# Tuning a nanobody against a DUF3194 protein

The target is a DUF3194 domain-containing protein from Bacillales: MKMGEKLKLEEKLMRFAVPALYNKMVETFSAVNLHPHDVQGTVVKDESGFTVTLRFAADFSTSVSAHISFEQADHPDDEVTRFLDDAARKCKSQLISDYYKMIKL

The starting nanobody, numbered sequentially along its chain: QVQLQESGGGLVEAGGSLRLSCLGSGLTDGIVEIGWFRQAPGKEREFVASISWSSGSTNYADSVKGRFTISRDNAKNTVYLQMSSLKPEDTAVYYCAGGSYFGDDVWGQGTQVTVSS

Here is the predicted structure of the unmutated complex.
Amino acid sequence: MKMGEKLKLEEKLMRFAVPALYNKMVETFSAVNLHPHDVQGTVVKDESGFTVTLRFAADFSTSVSAHISFEQADHPDDEVTRFLDDAARKCKSQLISDYYKMIKL
Amino acid sequence: QVQLQESGGGLVEAGGSLRLSCLGSGLTDGIVEIGWFRQAPGKEREFVASISWSSGSTNYADSVKGRFTISRDNAKNTVYLQMSSLKPEDTAVYYCAGGSYFGDDVWGQGTQVTVSS
């Protein structure tokens, strides 16, 4: 335990804190046949927006993050859409890879 | 098993106050956040407020900021929503939800809040 360190803002569930962004993520992942349970999304709020972290893979060890503004969280724009599209592609690729590792034996 | 039970809803005049309670049982594992949501007839369910299970940090929808306060009593496994300066547009069924890390949320049955003008 380190004495004197300031407490950091804690993660909040994406679907509780930023529902518009969460819905956009669900839409994006569904378009590549991924289920909401294939990805876990959290955010950390700061004075200018949210740091979004999406976790996936079989043990949720693979993650991607981006910082977005409060306005982007309420009204996802092209930058957010590109982030979500890239995350969905990585998640799909990782799940396919995990499946092939499982069946090699 | 995790269960949530809301109470404290009712009829109140505009400008009035109510305190909603959410009693949890079996909340020891898997739940990282407790939140209040509401749904008016014919509308989508919307976020109202949440509190982190571990840190106690809070989050509020802009429409209720400054009027509603979420809090937690760890000894009673209860989360409260103190509602003040109530408006007719706050009329809805209010739901307590326990959010899990992996999306298997737990929902209460809801409590009706009706704000008359």

All structures and outcomes here are model predictions, and none has been tested experimentally.

## Contacts across the three CDRs

Problem: Briefly, what does G35A do to binding?

Solution: It greatly improves predicted binding. Gly35 in CDR1 only grazes the target's helical Phe16, whereas alanine packs against it, probably filling a small hydrophobic gap. The binder's Ser55 and Ser57 also gain hydrogen bonds to the backbone of the target's Leu9. This candidate becomes the template, the best design so far, on which new mutations are made and judged.

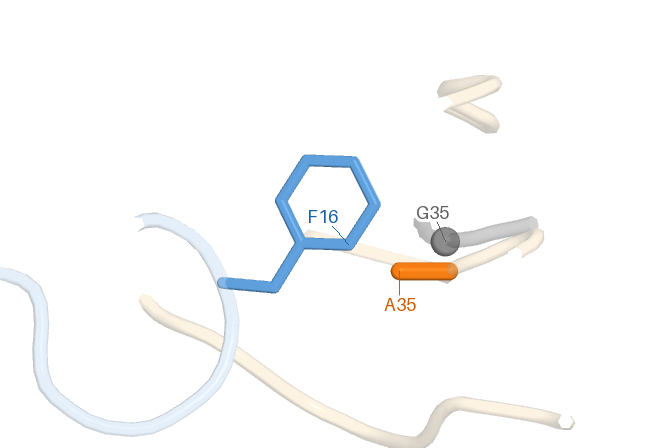
G35A beside the target's Phe16, with the old side chain gray, the new one orange and target residues blue. Throughout, dashed lines are the polar contacts of just the one model drawn; a bond that most other predictions lack is treated as absent in the text.

Problem: Would you keep the Y101F/D105T candidate or drop it?

Solution: Drop it; predicted binding suffers. In CDR3, removing the hydroxyl of Tyr101 costs contacts with the target's Gly4 and Thr42. Thr105 offers only a hydrogen bond to the target's Arg15, where aspartate forms a salt bridge. The CDR2 bonds to Leu9 vanish too. Lost charge pairing is a plausible cause, but either mutation could contribute.

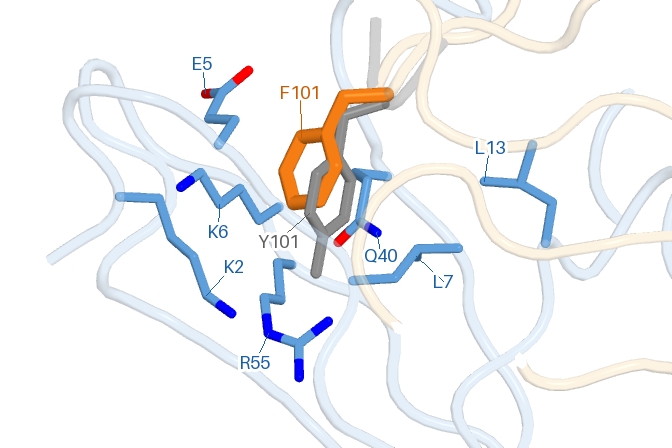
Y101F among target residues including Glu5, Lys6, Leu7 and Gln40.

Problem: Consider S55Y. Does it raise, lower or preserve binding?

Solution: It lowers it sharply in the model. Ser55 in CDR2 both touches the target's Leu9 and hydrogen-bonds to its backbone. Tyrosine keeps only the packing, which suggests that this target loop favors a short hydroxyl side chain that can sit close to its main chain.

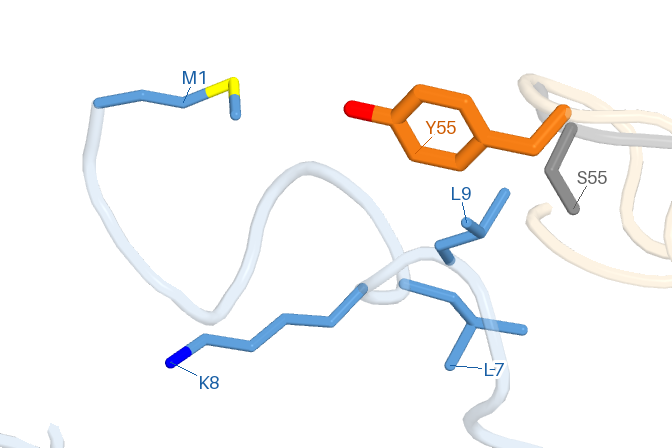
S55Y with the target's Leu7, Lys8 and Leu9.

## Around the target's Leu13 and Phe16

Problem: What happens to binding in the V32G/G98N candidate?

Solution: It is predicted to fall steeply, and the model cannot place the binder reliably. In the template, Val32 of CDR1 rests on the target's Leu7 and Leu13, while Gly98 of CDR3 brushes Phe16. Removing a hydrophobic side chain and adding a polar one beside an aromatic ring could each hurt; their effects cannot be separated here.

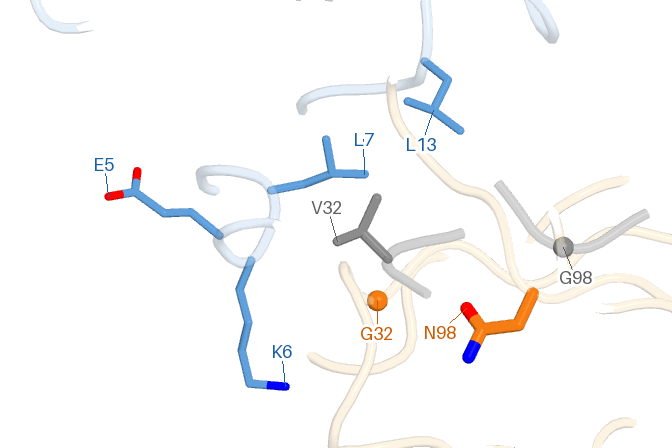
V32G/G98N with the target's Glu5, Lys6, Leu7 and Leu13.

Problem: Does G99A leave the target bound more firmly than the template does?

Solution: No, far less firmly, by prediction. Gly99 in CDR3 lightly touches the target's Leu13, Arg15 and Phe16, and with alanine no dependable complex emerges. Unlike position 35, this site may have no room for a methyl group, or may need a backbone shape that glycine adopts most easily.

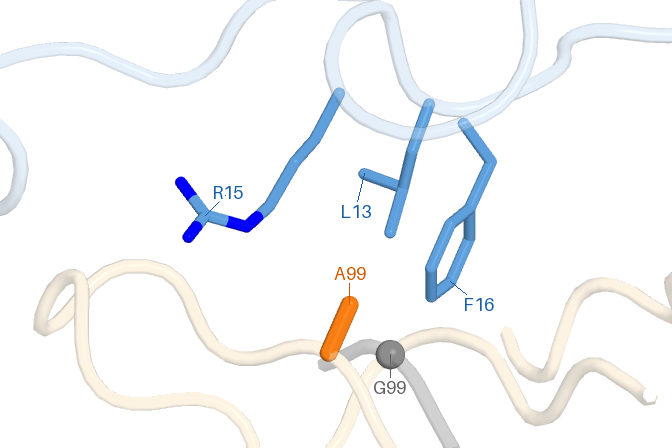
G99A near the target's Leu13, Arg15 and Phe16.

Problem: Would G99E tighten or loosen the grip on the target?

Solution: It is expected to loosen it greatly. Glutamate could in principle pair with the target's nearby Arg15, but the model finds no convincing arrangement. Since neutral alanine also fares badly, size or backbone geometry is a likelier obstacle than charge alone.

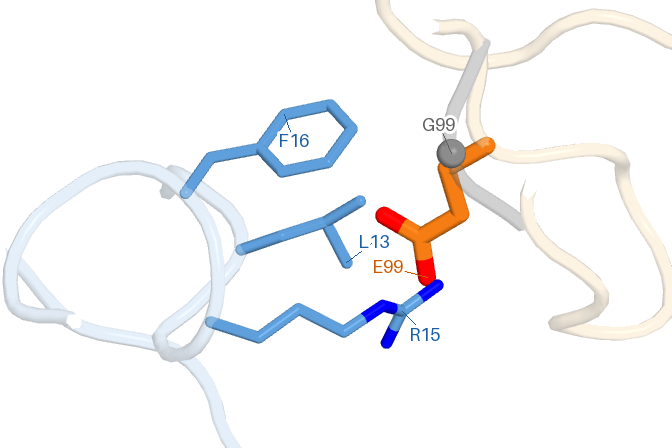
G99E laid onto the template's pose, with the target's Leu13, Arg15 and Phe16.

Problem: In short, how does E33Y affect binding?

Solution: It severely impairs predicted binding, leaving the binder's placement uncertain. Glu33 in CDR1 lies against the target's Leu7, Lys12, Leu13 and Phe16 and hydrogen-bonds to the Leu13 backbone. A rigid ring probably cannot reproduce that snug combination, however inviting the hydrophobic neighbors look.

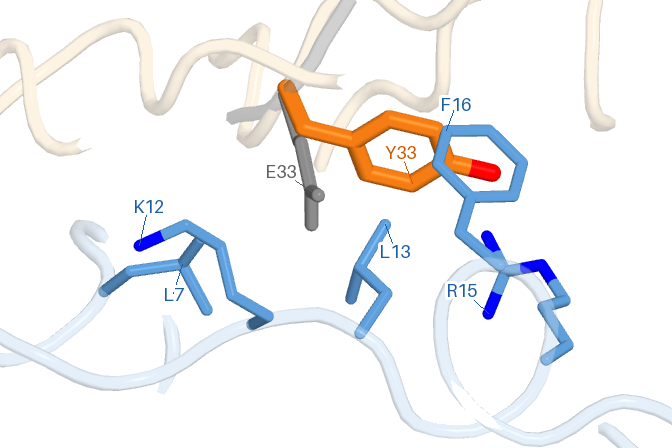
E33Y laid onto the template's pose, with the target's Leu7, Lys12, Leu13 and Phe16.

## The CDR3 and CDR2 surfaces

Problem: Is N59H/Y101F a candidate to keep or to drop?

Solution: Drop it; computed binding weakens. His59 in CDR2 retains asparagine's contact with the target's Lys12 and adds Lys45, while Phe101 trades the target's Gly4 and Thr42 for Leu13. Elsewhere, the binder's Ser57 loses its bond to Leu9, Ala97 leaves Phe16, and Phe102 leaves Gln40. These losses may outweigh the gains, though neither mutation can be singled out.

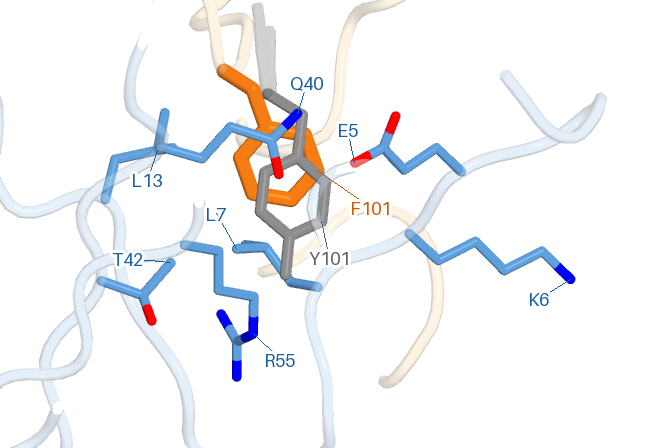
Y101F with target residues including Leu7, Leu13, Gln40 and Thr42.

Problem: Take Y101F/F102V. Does it raise, lower or preserve binding?

Solution: It raises predicted binding, and this candidate becomes the template. Phe101 again reaches the target's Leu13. Val102 gives up phenylalanine's contacts with the target's Gln40 and Phe60 but settles against His37, keeping its backbone hydrogen bond there. The binder's Ser54 gains a bond to the Leu7 backbone. Y101F also appears in two weaker candidates, so its partner seems to matter, but the gain belongs to the pair.

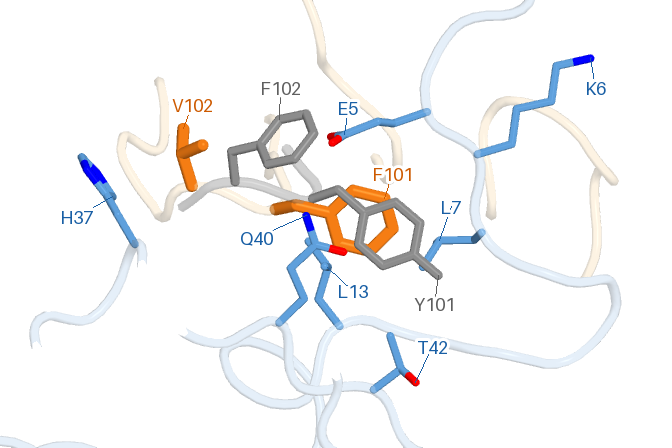
Y101F/F102V with target residues including Leu7, Leu13, His37 and Gln40.

Problem: What becomes of binding with S52V/S54W?

Solution: It likely drops a long way. In CDR2, Val52 presses on the target's Leu7 and Lys12, which serine only skims, and Trp54 adds contact with Leu9. Yet the binder's Ser55 and Ser57 both lose their bonds to the Leu9 backbone. The combined bulk appears to disturb a close polar fit that extra packing cannot replace.

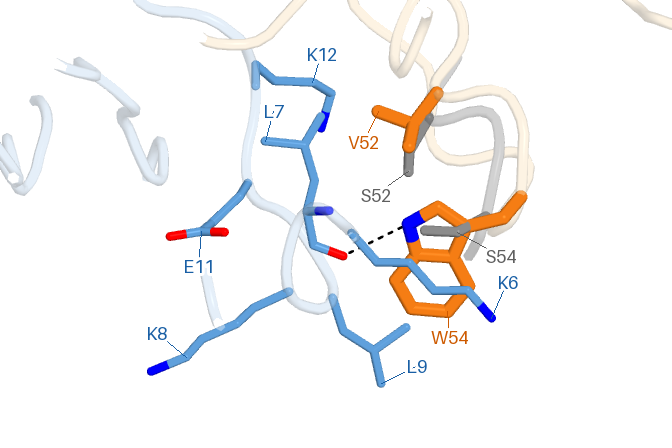
S52V/S54W with the target's Lys6, Leu7, Leu9 and Lys12.

Problem: Does F101Q/D105Y hold the target more firmly than the template?

Solution: No, much less firmly in the model, which settles on no trustworthy complex. The template's Phe101 lies against the target's Glu5, Lys6, Leu7, Leu13 and Gln40, and its Asp105 pairs with Arg15. This candidate removes both that hydrophobic ring and that negative charge, and either loss could be responsible.

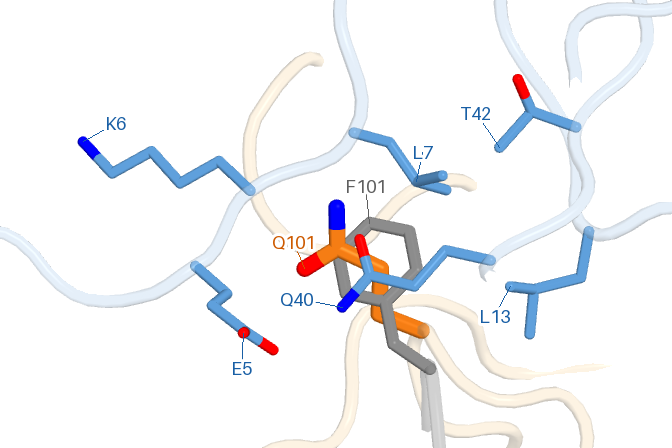
F101Q laid onto the template's pose, with target residues including Leu7, Leu13 and Gln40.

Problem: Would G99Y tighten or loosen the grip?

Solution: It loosens it greatly, by prediction, again with no reliable placement. Small, acidic and aromatic replacements all fare badly at this binder position. That supports the inference that the spot beside the target's Leu13, Arg15 and Phe16 calls for glycine itself.

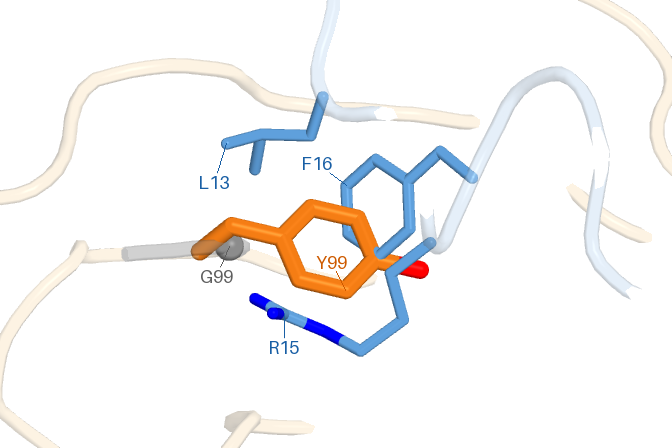
G99Y laid onto the template's pose, with the target's Leu13, Arg15 and Phe16.

## Facing the target's loop and helices

Problem: Briefly, what does S57V mean for binding?

Solution: It impairs predicted binding. Ser57 in CDR2 hydrogen-bonds to the target's Lys12 and Leu9 backbone. Valine packs against Leu9 and Glu10 but bonds to Lys12 only through its own backbone, and the binder's Ser54 loses its bond to Leu7. The serine hydroxyl seems more useful here than added hydrophobic surface.

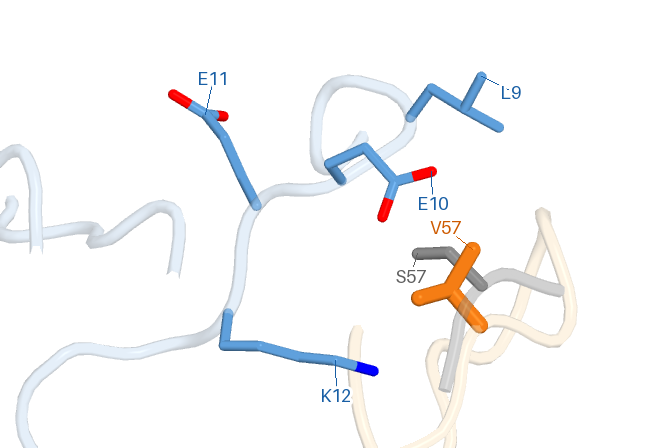
S57V with the target's Leu9, Glu10 and Lys12.

Problem: Would you keep G103P or drop it?

Solution: Keep it; modelled binding improves, making this the new template. Gly103 in CDR3 hardly reaches the target's Arg15, whereas proline nestles against Arg15, Pro36 and His37, all in helices. The backbone hydrogen bond from the binder's Val102 switches from His37 to Arg15. Proline probably fills spare space and may also stiffen the loop in a useful shape.

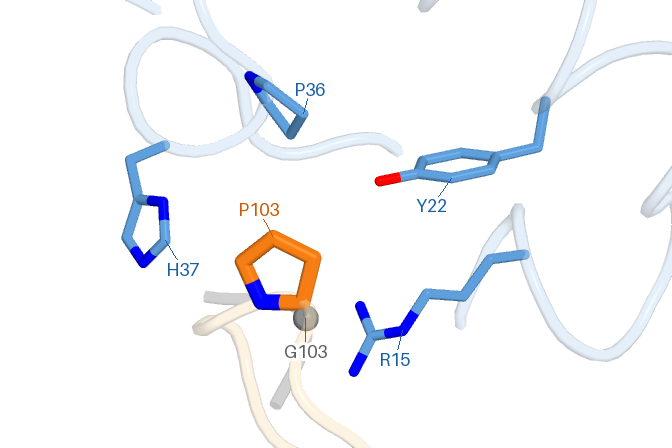
G103P with the target's Arg15, Tyr22, Pro36 and His37.

Problem: Consider S57N. Does binding rise, fall or hold?

Solution: It is predicted to fall. Asparagine still hydrogen-bonds to the target's Lys12 but misses the Leu9 backbone. The binder's Asp104 gains a bond to His37, while Ser54 loses its bond to Leu7 and Asp62 its salt bridge to Lys45. Valine also misses the Leu9 bond, so serine's short reach probably matters along with its polarity.

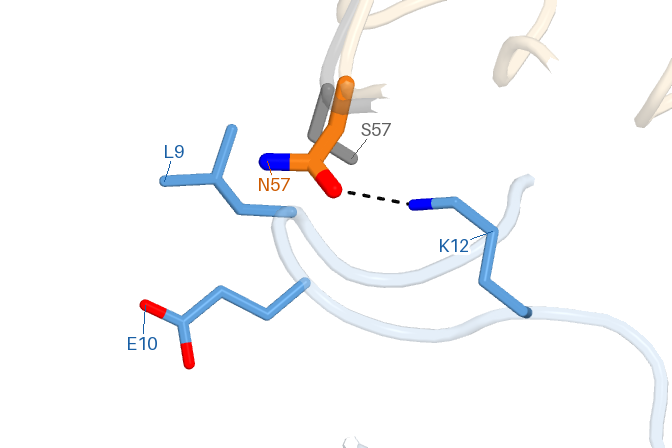
S57N with the target's Leu9, Glu10 and Lys12.

Problem: What happens to binding in the S52K candidate?

Solution: It likely goes down steeply. Lysine reaches further than serine, packing against the target's Leu7 and bonding to the backbones of Lys8 and Glu11. However, the binder's Glu33 loses contact with Leu7, and Ser54 and Ser55 lose their bonds to the target's backbone. As with S52V/S54W, added bulk seems to unsettle the existing fit.

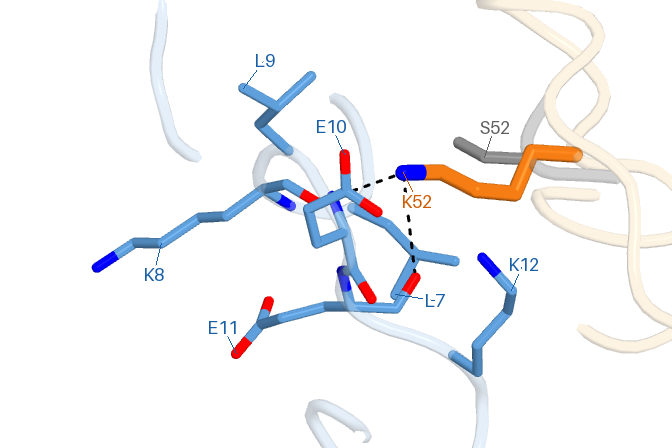
S52K with target residues including Leu7, Lys8, Glu11 and Lys12.

## What the target wants

The best design carries G35A/Y101F/F102V/G103P and is predicted to bind far better than the start, through a confidently modelled interface: QVQLQESGGGLVEAGGSLRLSCLGSGLTDGIVEIAWFRQAPGKEREFVASISWSSGSTNYADSVKGRFTISRDNAKNTVYLQMSSLKPEDTAVYYCAGGSFVPDDVWGQGTQVTVSS

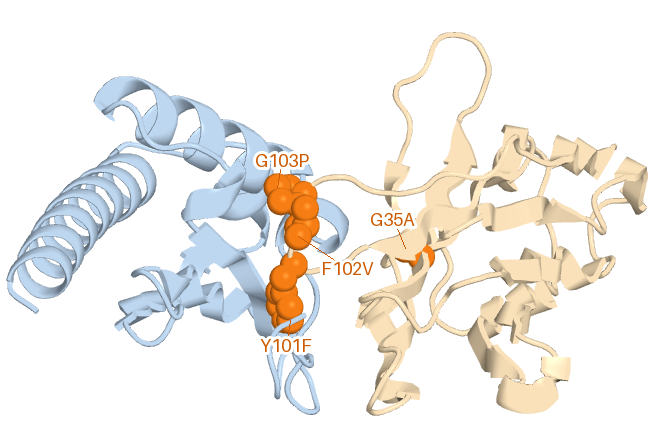
The final complex, with the target pale blue, the binder pale orange and side chains that differ from the start as orange spheres.

Around the target's Leu7, Leu13 and Phe16, the predictions favor close packing: a small alanine at binder position 35, Glu33 with its bond to the target's backbone, and nonpolar Val32, Phe37 and Phe101. Along the target's loop from Leu7 to Lys12, they favor small serines at binder positions 52, 54, 55 and 57, the last three hydrogen-bonding to its backbone.

Near the target's Arg15 and His37, they favor compact Val102 and Pro103, with acidic Asp105 supplying a salt bridge to Arg15. The evidence for binder positions 32, 54, 101, 102 and 105 comes only from paired mutations, and Phe37 is never varied.

The predictions argue against any side chain at binder position 99, an aromatic ring at 33, and larger residues in place of the CDR2 serines. Added contacts appear to help when they fill a gap and leave the hydrogen bonds to the target's loop intact.